# Mutating a nanobody against a Campylobacter fetus CDC27 family protein

The target is a CDC27 family protein from Campylobacter fetus, possibly a single domain of it.

Target sequence: MIIKYAILLAEEFYKQNDYENAIKWAFTINSIDENEVKGWVIFAKAKYKIGKKEDALTVLNALQEKNISASIEELIEQIKKETL

Starting nanobody, numbered sequentially like the target: EVQLVESGGGVVQPGGSLRLSCVASRIISRPPFIAWYRQTPGNQRDWLATIMFGGLTYYADSVKGRFTVSRDNAKNTVYLQMNSLRPEDTALYYCRDMYLDYWGQGTLVTVSS

In silico complex, binder last:
Amino acid sequence: MIIKYAILLAEEFYKQNDYENAIKWAFTINSIDENEVKGWVIFAKAKYKIGKKEDALTVLNALQEKNISASIEELIEQIKKETL
Amino acid sequence: EVQLVESGGGVVQPGGSLRLSCVASRIISRPPFIAWYRQTPGNQRDWLATIMFGGLTYYADSVKGRFTVSRDNAKNTVYLQMNSLRPEDTALYYCRDMYLDYWGQGTLVTVSS
């Protein structure tokens, strides 16, 4: 129940370009469920948006090594090409 | 104020092992999200390994299979186990809090015969 609200908050802060709060709530997501991909994805995207490209790629590559995902692979390519 | 402190550096022969520690100056209520870097004179810091909450890890190709990152959440400590050390592993080693962007002061590792 609580994790649903953390996801919604993280997504909303990201949409509003409030990347600091998006990162904070993404950490909250993964503090509740360490395997929740949405938390790691929002964290990586927000880190990229604040100029931490390598931090973002480190997280996404770690996720991709655990589970191959077309959506994560596309996000990695967008960040590498700086088209996100 | 939270600070990161690395320890465990020293001088070892090629093929040797060392375990580095990264500890916060006080206990933090959130899981550690720590990366290890190393730096040689005149060069930028090179990323080596990251550990996220849940123990998810990722390694640079140059150290994969030789280095292992782990953590002890009760002690708020992250370890870097370095095996099969080579002269090119000689560097100043840093840990970094990936959420807060804090760096430790570094611990020196020298691999020399």

All structures and binding effects here are predicted by computation, not measured.

## Round 1

Up, down or flat: predicted binding after p.Gly54Phe and p.Tyr99Asn?

Down, so the starting design remains the parent. In it, the backbone of Gly54 (CDR2) hydrogen-bonds to target Glu34, and Tyr99 (CDR3) rests against target Ile23, Phe27 and Phe43. The mutant cannot be placed reliably. Small, polar asparagine probably covers that hydrophobic patch poorly, though replacing the flexible glycine may also matter.

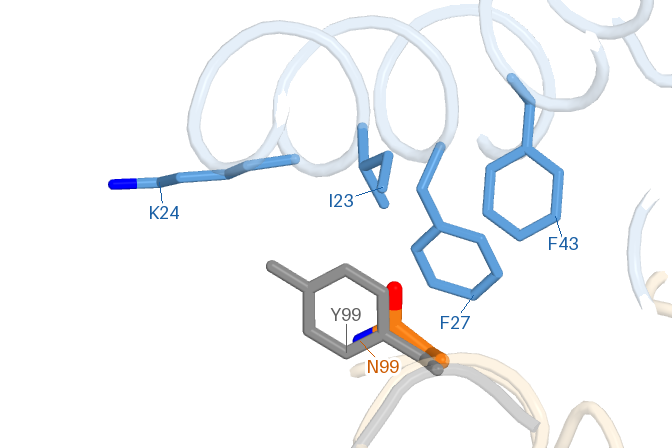
Close-up of p.Tyr99Asn with target Ile23, Lys24, Phe27 and Phe43; the old side chain is gray, the new one orange and the target's residues blue. Throughout, dashed lines are the polar contacts of just the one model drawn; some don't hold up in repeat predictions, and the text doesn't count them.

## Round 2

Are p.Phe33Leu and p.Arg96Met together predicted to be affinity-enhancing, affinity-reducing or affinity-neutral?

Affinity-reducing, and the parent stays. Phe33 (CDR1) lies against target Trp40 and Phe43. Arg96 (CDR3) forms a salt bridge with target Asp55, despite the like charge of target Lys52 nearby. No dependable binding mode emerges for the mutant. Uncharged methionine cannot keep the bridge, a plausible cost, but leucine's share is unknown.

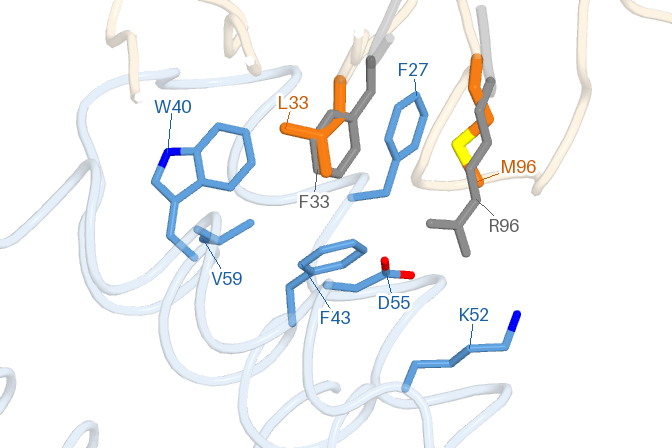
Close-up of p.Phe33Leu and p.Arg96Met with target Trp40, Phe43, Lys52 and Asp55.

## Round 3

After p.Gly54Ser and p.Met98Val, is the nanobody expected to bind more or less avidly?

Much less avidly, it seems, so neither is kept. Met98 (CDR3) touches target Asp55 and hydrogen-bonds through its backbone to target Lys47, as Gly54 does to target Glu34. The mutant's placement is uncertain. Serine and β-branched valine both restrict the backbone more than the residues they replace, which might disturb these bonds.

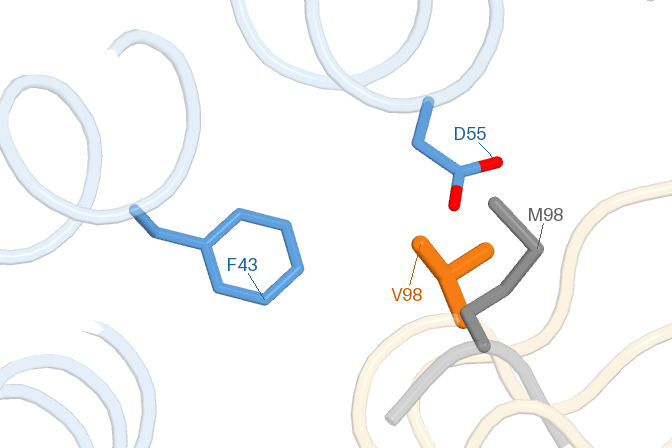
Close-up of p.Met98Val with target Phe43 and Asp55.

## Round 4

Can you tell whether p.Phe33Ala with p.Tyr58Met improves or worsens modelled binding?

The pair improves it, giving a new parent. Ala33 gives up target Trp40 and Phe43 and only grazes target Val59. Met58 (CDR2) keeps tyrosine's contacts with target Asn61 and Ala62 but not Glu65. Binder Phe53 leaves target Trp40, while binder Pro31 and Pro32 reach target Phe27, and Pro32 also meets target Asn30. Removing two bulky rings may let CDR1 settle against that helix.

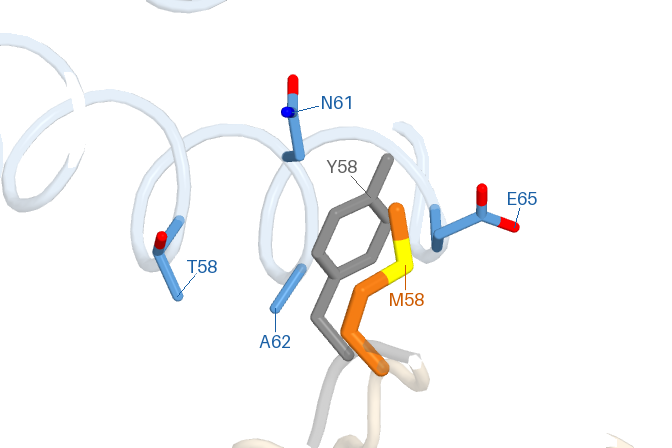
Close-up of p.Tyr58Met with target Thr58, Asn61, Ala62 and Glu65.

## Round 5

Is predicted binding impaired by p.Thr50His, p.Tyr99Val and p.Leu100Phe?

Yes, severely, and the parent is retained. Thr50 (CDR2) sits against target Thr58. Tyr99 now covers target Ala26, Phe27, Asn30 and Phe43 and hydrogen-bonds to Asn30, while Leu100 (CDR3) touches target Lys24 and Phe27. The mutant finds no convincing position. Valine may be too short to replace the ring, and histidine too large for threonine's place.

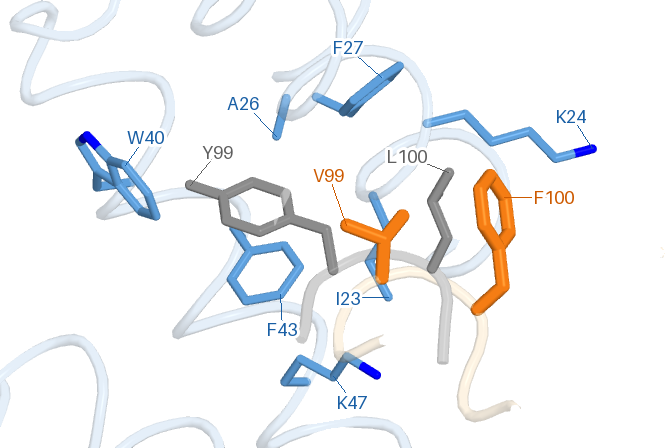
Close-up of p.Tyr99Val and p.Leu100Phe with target Lys24, Ala26, Phe27 and Phe43.

## Round 6

Is the computed effect of p.Tyr99Phe and p.Leu100Arg on affinity enhancing, neutral or detrimental?

Enhancing, and both are carried forward. Phe99 loses target Asn30, hydrogen bond included, but adds Trp40 to Ala26, Phe27 and Phe43. A ring without a hydroxyl plausibly suits this aromatic cluster. Arg100 keeps target Phe27 and leaves Lys24. Elsewhere, binder Arg30 gains a salt bridge with target Glu34 and binder Phe53 regains target Trp40, although the two CDR1 prolines lose some contact.

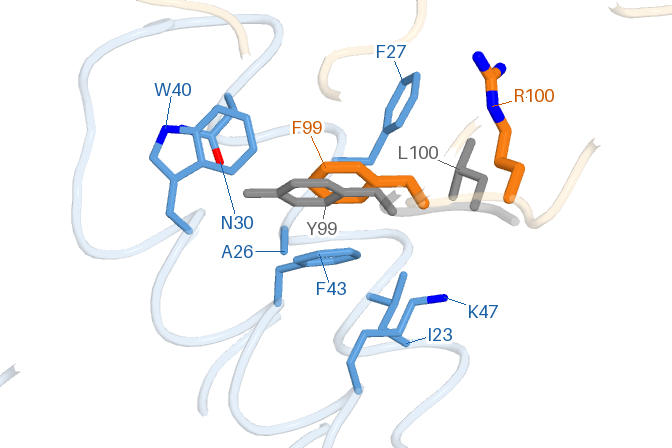
Close-up of p.Tyr99Phe and p.Leu100Arg with target Ala26, Phe27, Asn30, Trp40 and Phe43.

## Round 7

Does predicted binding go up, down or stay flat after p.Arg30Leu and p.Gly54Arg?

Sharply down, so both are dropped. Leu30 (CDR1) forfeits the salt bridge with target Glu34 and makes no lasting contact. Gly54's backbone bond, by now to target Lys66, also disappears, and Arg54 merely brushes Glu34 and Lys66. New packing elsewhere apparently fails to repay these two polar losses.

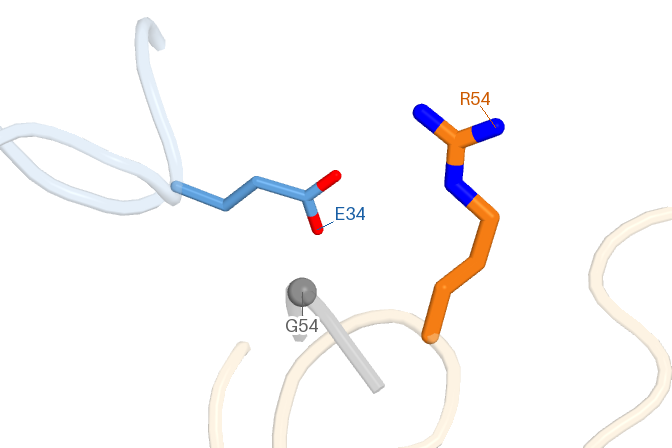
Close-up of p.Gly54Arg with target Glu34, the old binder laid onto the new pose.

## Round 8

How would you categorise the predicted effect of p.Met58Ser and p.Met98Leu on affinity?

As affinity-enhancing, making this the parent. Ser58 still touches target Asn61 and Ala62, and swaps packing on target Thr58 for a hydrogen bond to its backbone. Leu98 keeps the backbone bond to target Lys47 but leaves Asp55. Binder Thr50 now also hydrogen-bonds to target Thr58, binder Trp47 reaches target Glu54, and binder Met52 reaches target Leu63. Short hydroxyl side chains seem to allow a close fit along this helix, though leucine may contribute.

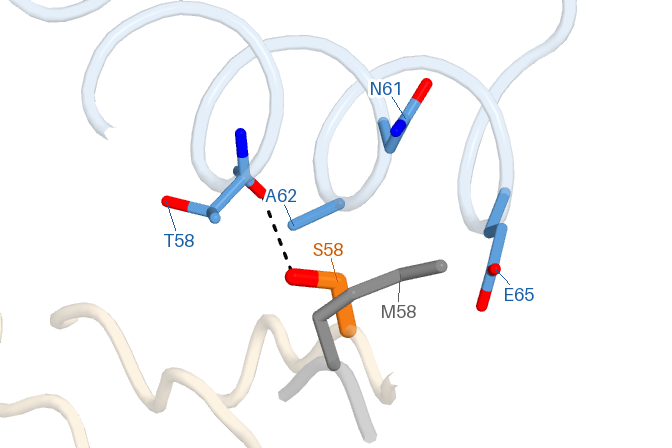
Close-up of p.Met58Ser with target Thr58, Asn61, Ala62 and Glu65.

## Round 9

With p.Ser29Asp and p.Arg100Ser, does the modelled nanobody bind more or less avidly?

Far less avidly, it appears, leaving the parent in place. Ser29 (CDR1) and Arg100 both lean on target Phe27, and the mutant has no trustworthy pose. Aspartate would put a negative charge beside that ring, while serine lacks arginine's long chain for covering it. Either could be responsible.

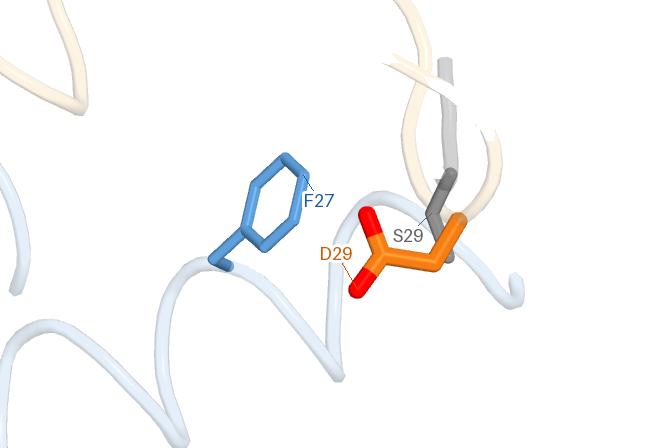
Close-up of p.Ser29Asp with target Phe27.

## Round 10

Do p.Ser58Gln and p.Arg96His improve or worsen predicted binding?

They worsen it greatly and are discarded. Gln58 keeps target Asn61 and Ala62 but trades the bond to target Thr58 for one to Glu65. His96, shorter than arginine and mostly neutral, hardly reaches target Asp55. Binder Tyr37 picks up a hydrogen bond to Asp55, but binder Thr50 loses its bond to target Thr58 and binder Lys64 its salt bridge with target Glu65. The new bonds look like poor substitutes.

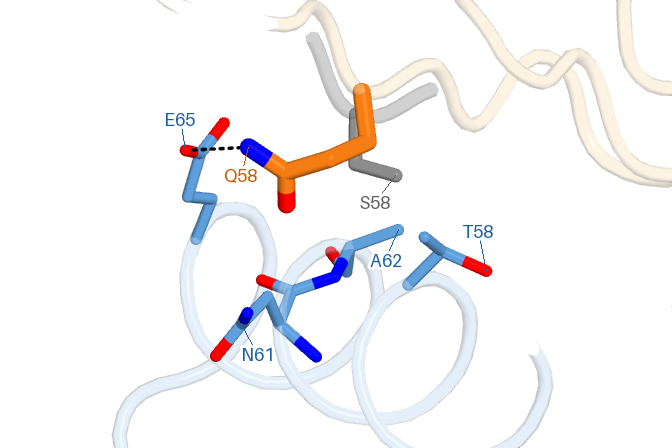
Close-up of p.Ser58Gln with target Thr58, Asn61, Ala62 and Glu65.

## Round 11

Are p.Thr50Leu and p.Thr57Leu expected to impair binding?

Yes, so the parent stands. Leu50 packs against target Thr58 and Val59 but has no hydroxyl to bond with Thr58. Leu57 (CDR2), like the threonine before it, only skims target Ala62 and Glu65. Binder Trp47, Ser58 and Lys64 also lose contacts, while Leu98 gains some. Added hydrophobic bulk seems not to compensate for polar pairing here.

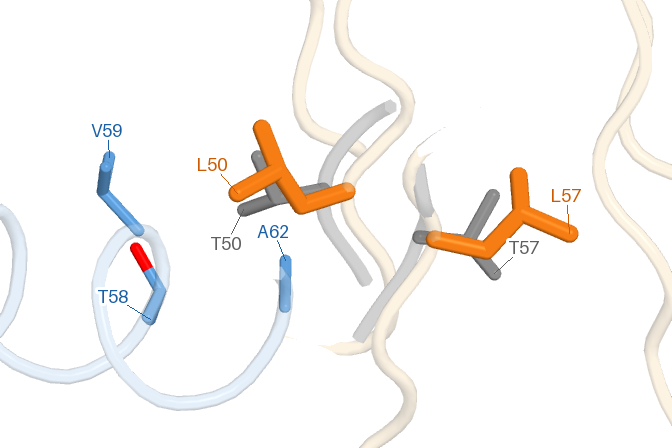
Close-up of p.Thr50Leu and p.Thr57Leu with target Thr58, Val59 and Ala62.

## Round 12

Classify the predicted effect of p.Pro32Leu, p.Met52Leu and p.Leu56Ser: enhancing, neutral or detrimental?

Enhancing, and all three enter the parent. Leu32 (CDR1) keeps target Phe27 and exchanges Trp40 for Asn30. Leu52 (CDR2) fills methionine's hydrophobic site among target Trp40, Val59, Ala62 and Leu63. Ser56 (CDR2) leaves target Leu63 and Lys66 for Ala62. Its smaller size may help neighbouring Thr57, which now hydrogen-bonds to target Glu65 through both backbone and side chain. The gain comes despite binder Phe53 leaving target Trp40 and binder Lys64 losing its salt bridge.

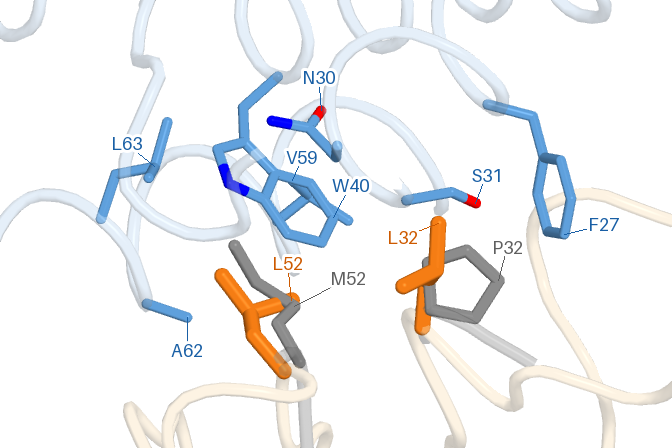
Close-up of p.Met52Leu and p.Pro32Leu with target Phe27, Asn30, Trp40, Val59, Ala62 and Leu63.

## Round 13

Up, down or flat: computed binding after p.Ser58Thr and p.Leu98Asp?

Far down, and neither is adopted. In the parent, Ser58 bonds to the backbone of target Thr58, and Leu98's backbone to target Lys47. The mutant's position is unresolved. Aspartate might be repelled by nearby target Asp55, or threonine's extra methyl might crowd serine's close fit.

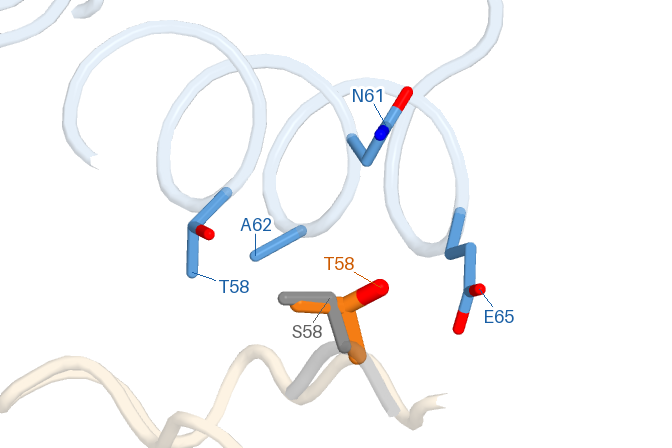
Close-up of p.Ser58Thr with target Thr58, Asn61, Ala62 and Glu65.

## Round 14

Would you categorise p.Leu32Gln with p.Asp101Gly as enhancing, reducing or neutral for predicted affinity?

Strongly affinity-reducing, so the parent is unchanged. Leu32's packing on target Phe27 and Asn30 is gone, as is the salt bridge from Asp101 (CDR3) to target Lys52. The nanobody adopts a different pose, with Gln32 just grazing target Ala62 and Gly101 target Glu34. Losing a hydrophobic contact and a charge pair together may remove what holds its orientation.

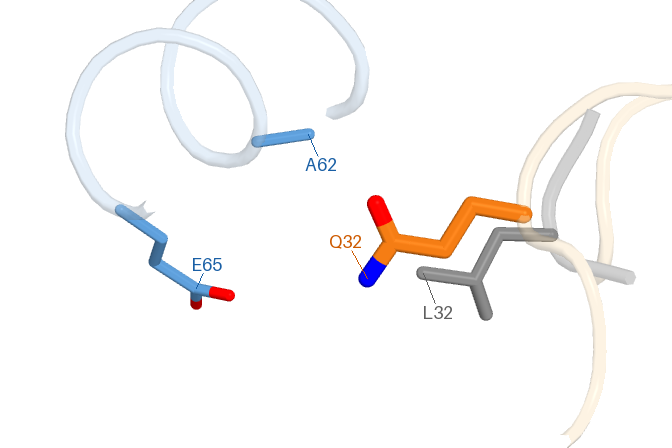
Close-up of p.Leu32Gln with target Ala62 and Glu65, the old binder laid onto the new pose.

## Round 15

After p.Thr50His and p.Phe53Trp, is predicted binding more or less avid?

Much less avid, and both are set aside. Thr50 both touches and hydrogen-bonds to target Thr58, while Phe53 (CDR2) rests on target Glu34. The mutant yields no reliable complex. Histidine at 50 also features in round 5, suggesting a poor fit, but the larger tryptophan cannot be cleared.

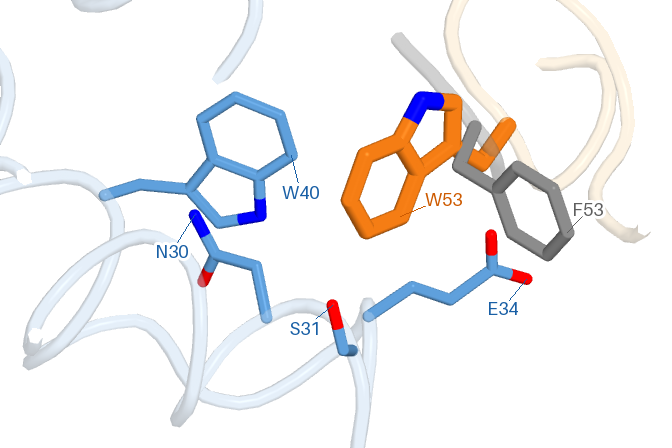
Close-up of p.Phe53Trp with target Asn30, Ser31, Glu34 and Trp40.

## Round 16

Can you say whether p.Leu32Trp, p.Ser56His and p.Arg96Lys improve or worsen modelled binding?

They worsen it considerably, and the parent is kept. Trp32 adds target Ser31 and Trp40 to leucine's contacts, His56 adds target Leu63, and Lys96 preserves the salt bridge with target Asp55. These contacts do not explain the drop. Losses elsewhere might: binder Phe99 leaves target Ala26, binder Arg100 leaves target Phe27, and binder Trp47 leaves target Glu54.

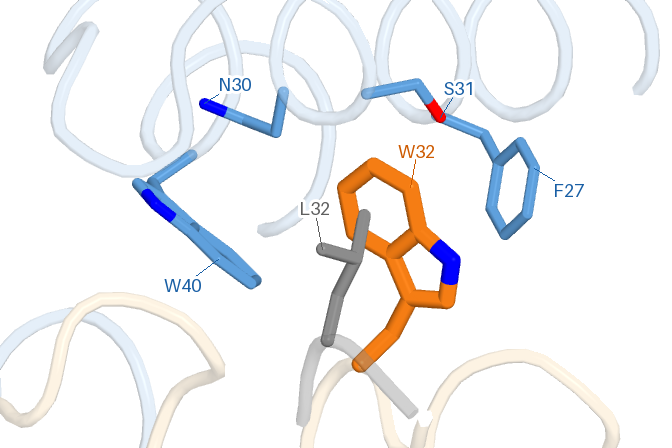
Close-up of p.Leu32Trp with target Phe27, Asn30, Ser31 and Trp40.

## Round 17

Is computed binding impaired by p.Arg96Leu and p.Phe99Arg?

Yes, heavily, so neither is retained. Arg96 pairs with target Asp55, and Phe99 nestles among target Ala26, Phe27, Trp40 and Phe43. No credible pose is found for the mutant. Both replacements look mismatched, with a hydrocarbon facing the acid and a charge entering the hydrophobic patch.

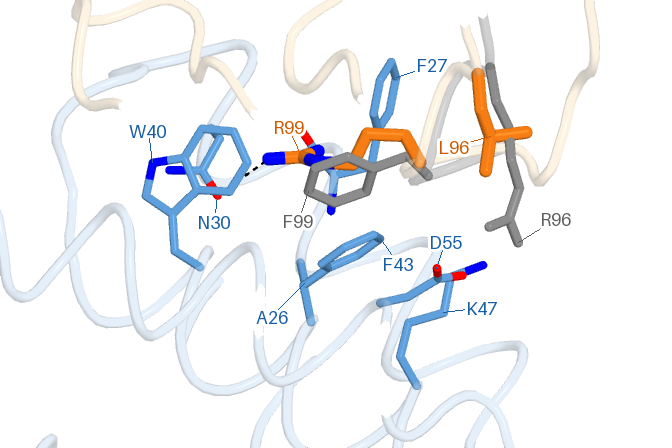
Close-up of p.Phe99Arg and p.Arg96Leu with target Ala26, Phe27, Trp40, Phe43 and Asp55.

## What the predictions favor

The best design is the parent from round 12. It is predicted to bind far better than the start, with a confidently modelled interface, and carries p.Pro32Leu, p.Phe33Ala, p.Met52Leu, p.Leu56Ser, p.Tyr58Ser, p.Met98Leu, p.Tyr99Phe and p.Leu100Arg.

Final sequence: EVQLVESGGGVVQPGGSLRLSCVASRIISRPLAIAWYRQTPGNQRDWLATILFGGSTSYADSVKGRFTVSRDNAKNTVYLQMNSLRPEDTALYYCRDLFRDYWGQGTLVTVSS

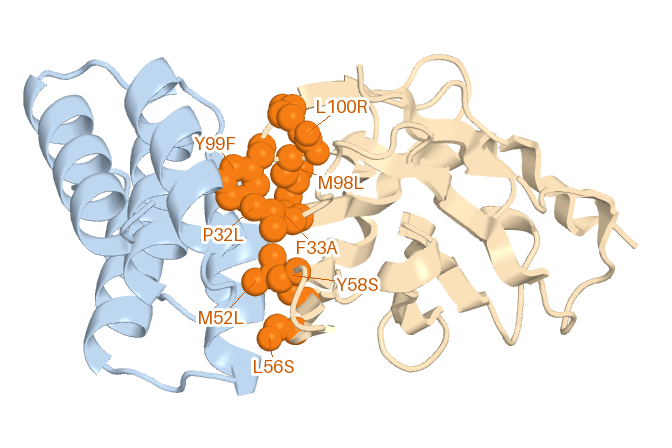
The whole final complex, with the target pale blue, the binder pale orange and side chains that differ from the start as orange spheres.

Every round changes several residues, so preferences at single positions are inferences. The predictions favor hydrophobic cover for the target's aromatic patch: binder Phe99 among target Ala26, Phe27, Trp40 and Phe43, with binder Leu32 and Arg100 against Phe27 and binder Leu52 between target Trp40, Val59 and Leu63.

Along the target helix from Thr58 to Glu65, they favor small hydroxyl side chains at binder positions 50, 56, 57 and 58, with Thr50, Thr57 and Ser58 supplying hydrogen bonds. Binder Gly54 and Leu98 add backbone bonds to target Lys66 and Lys47, while binder Arg96 and Asp101 pair with target Asp55 and Lys52.

The predictions argue against losing the ring at binder position 99, enlarging Thr50 or Ser58, putting aspartate at 29 or 98, and replacing Gly54 or Arg96. Bulk for its own sake is not favored either: this target appears to prefer a close, chemically matched fit.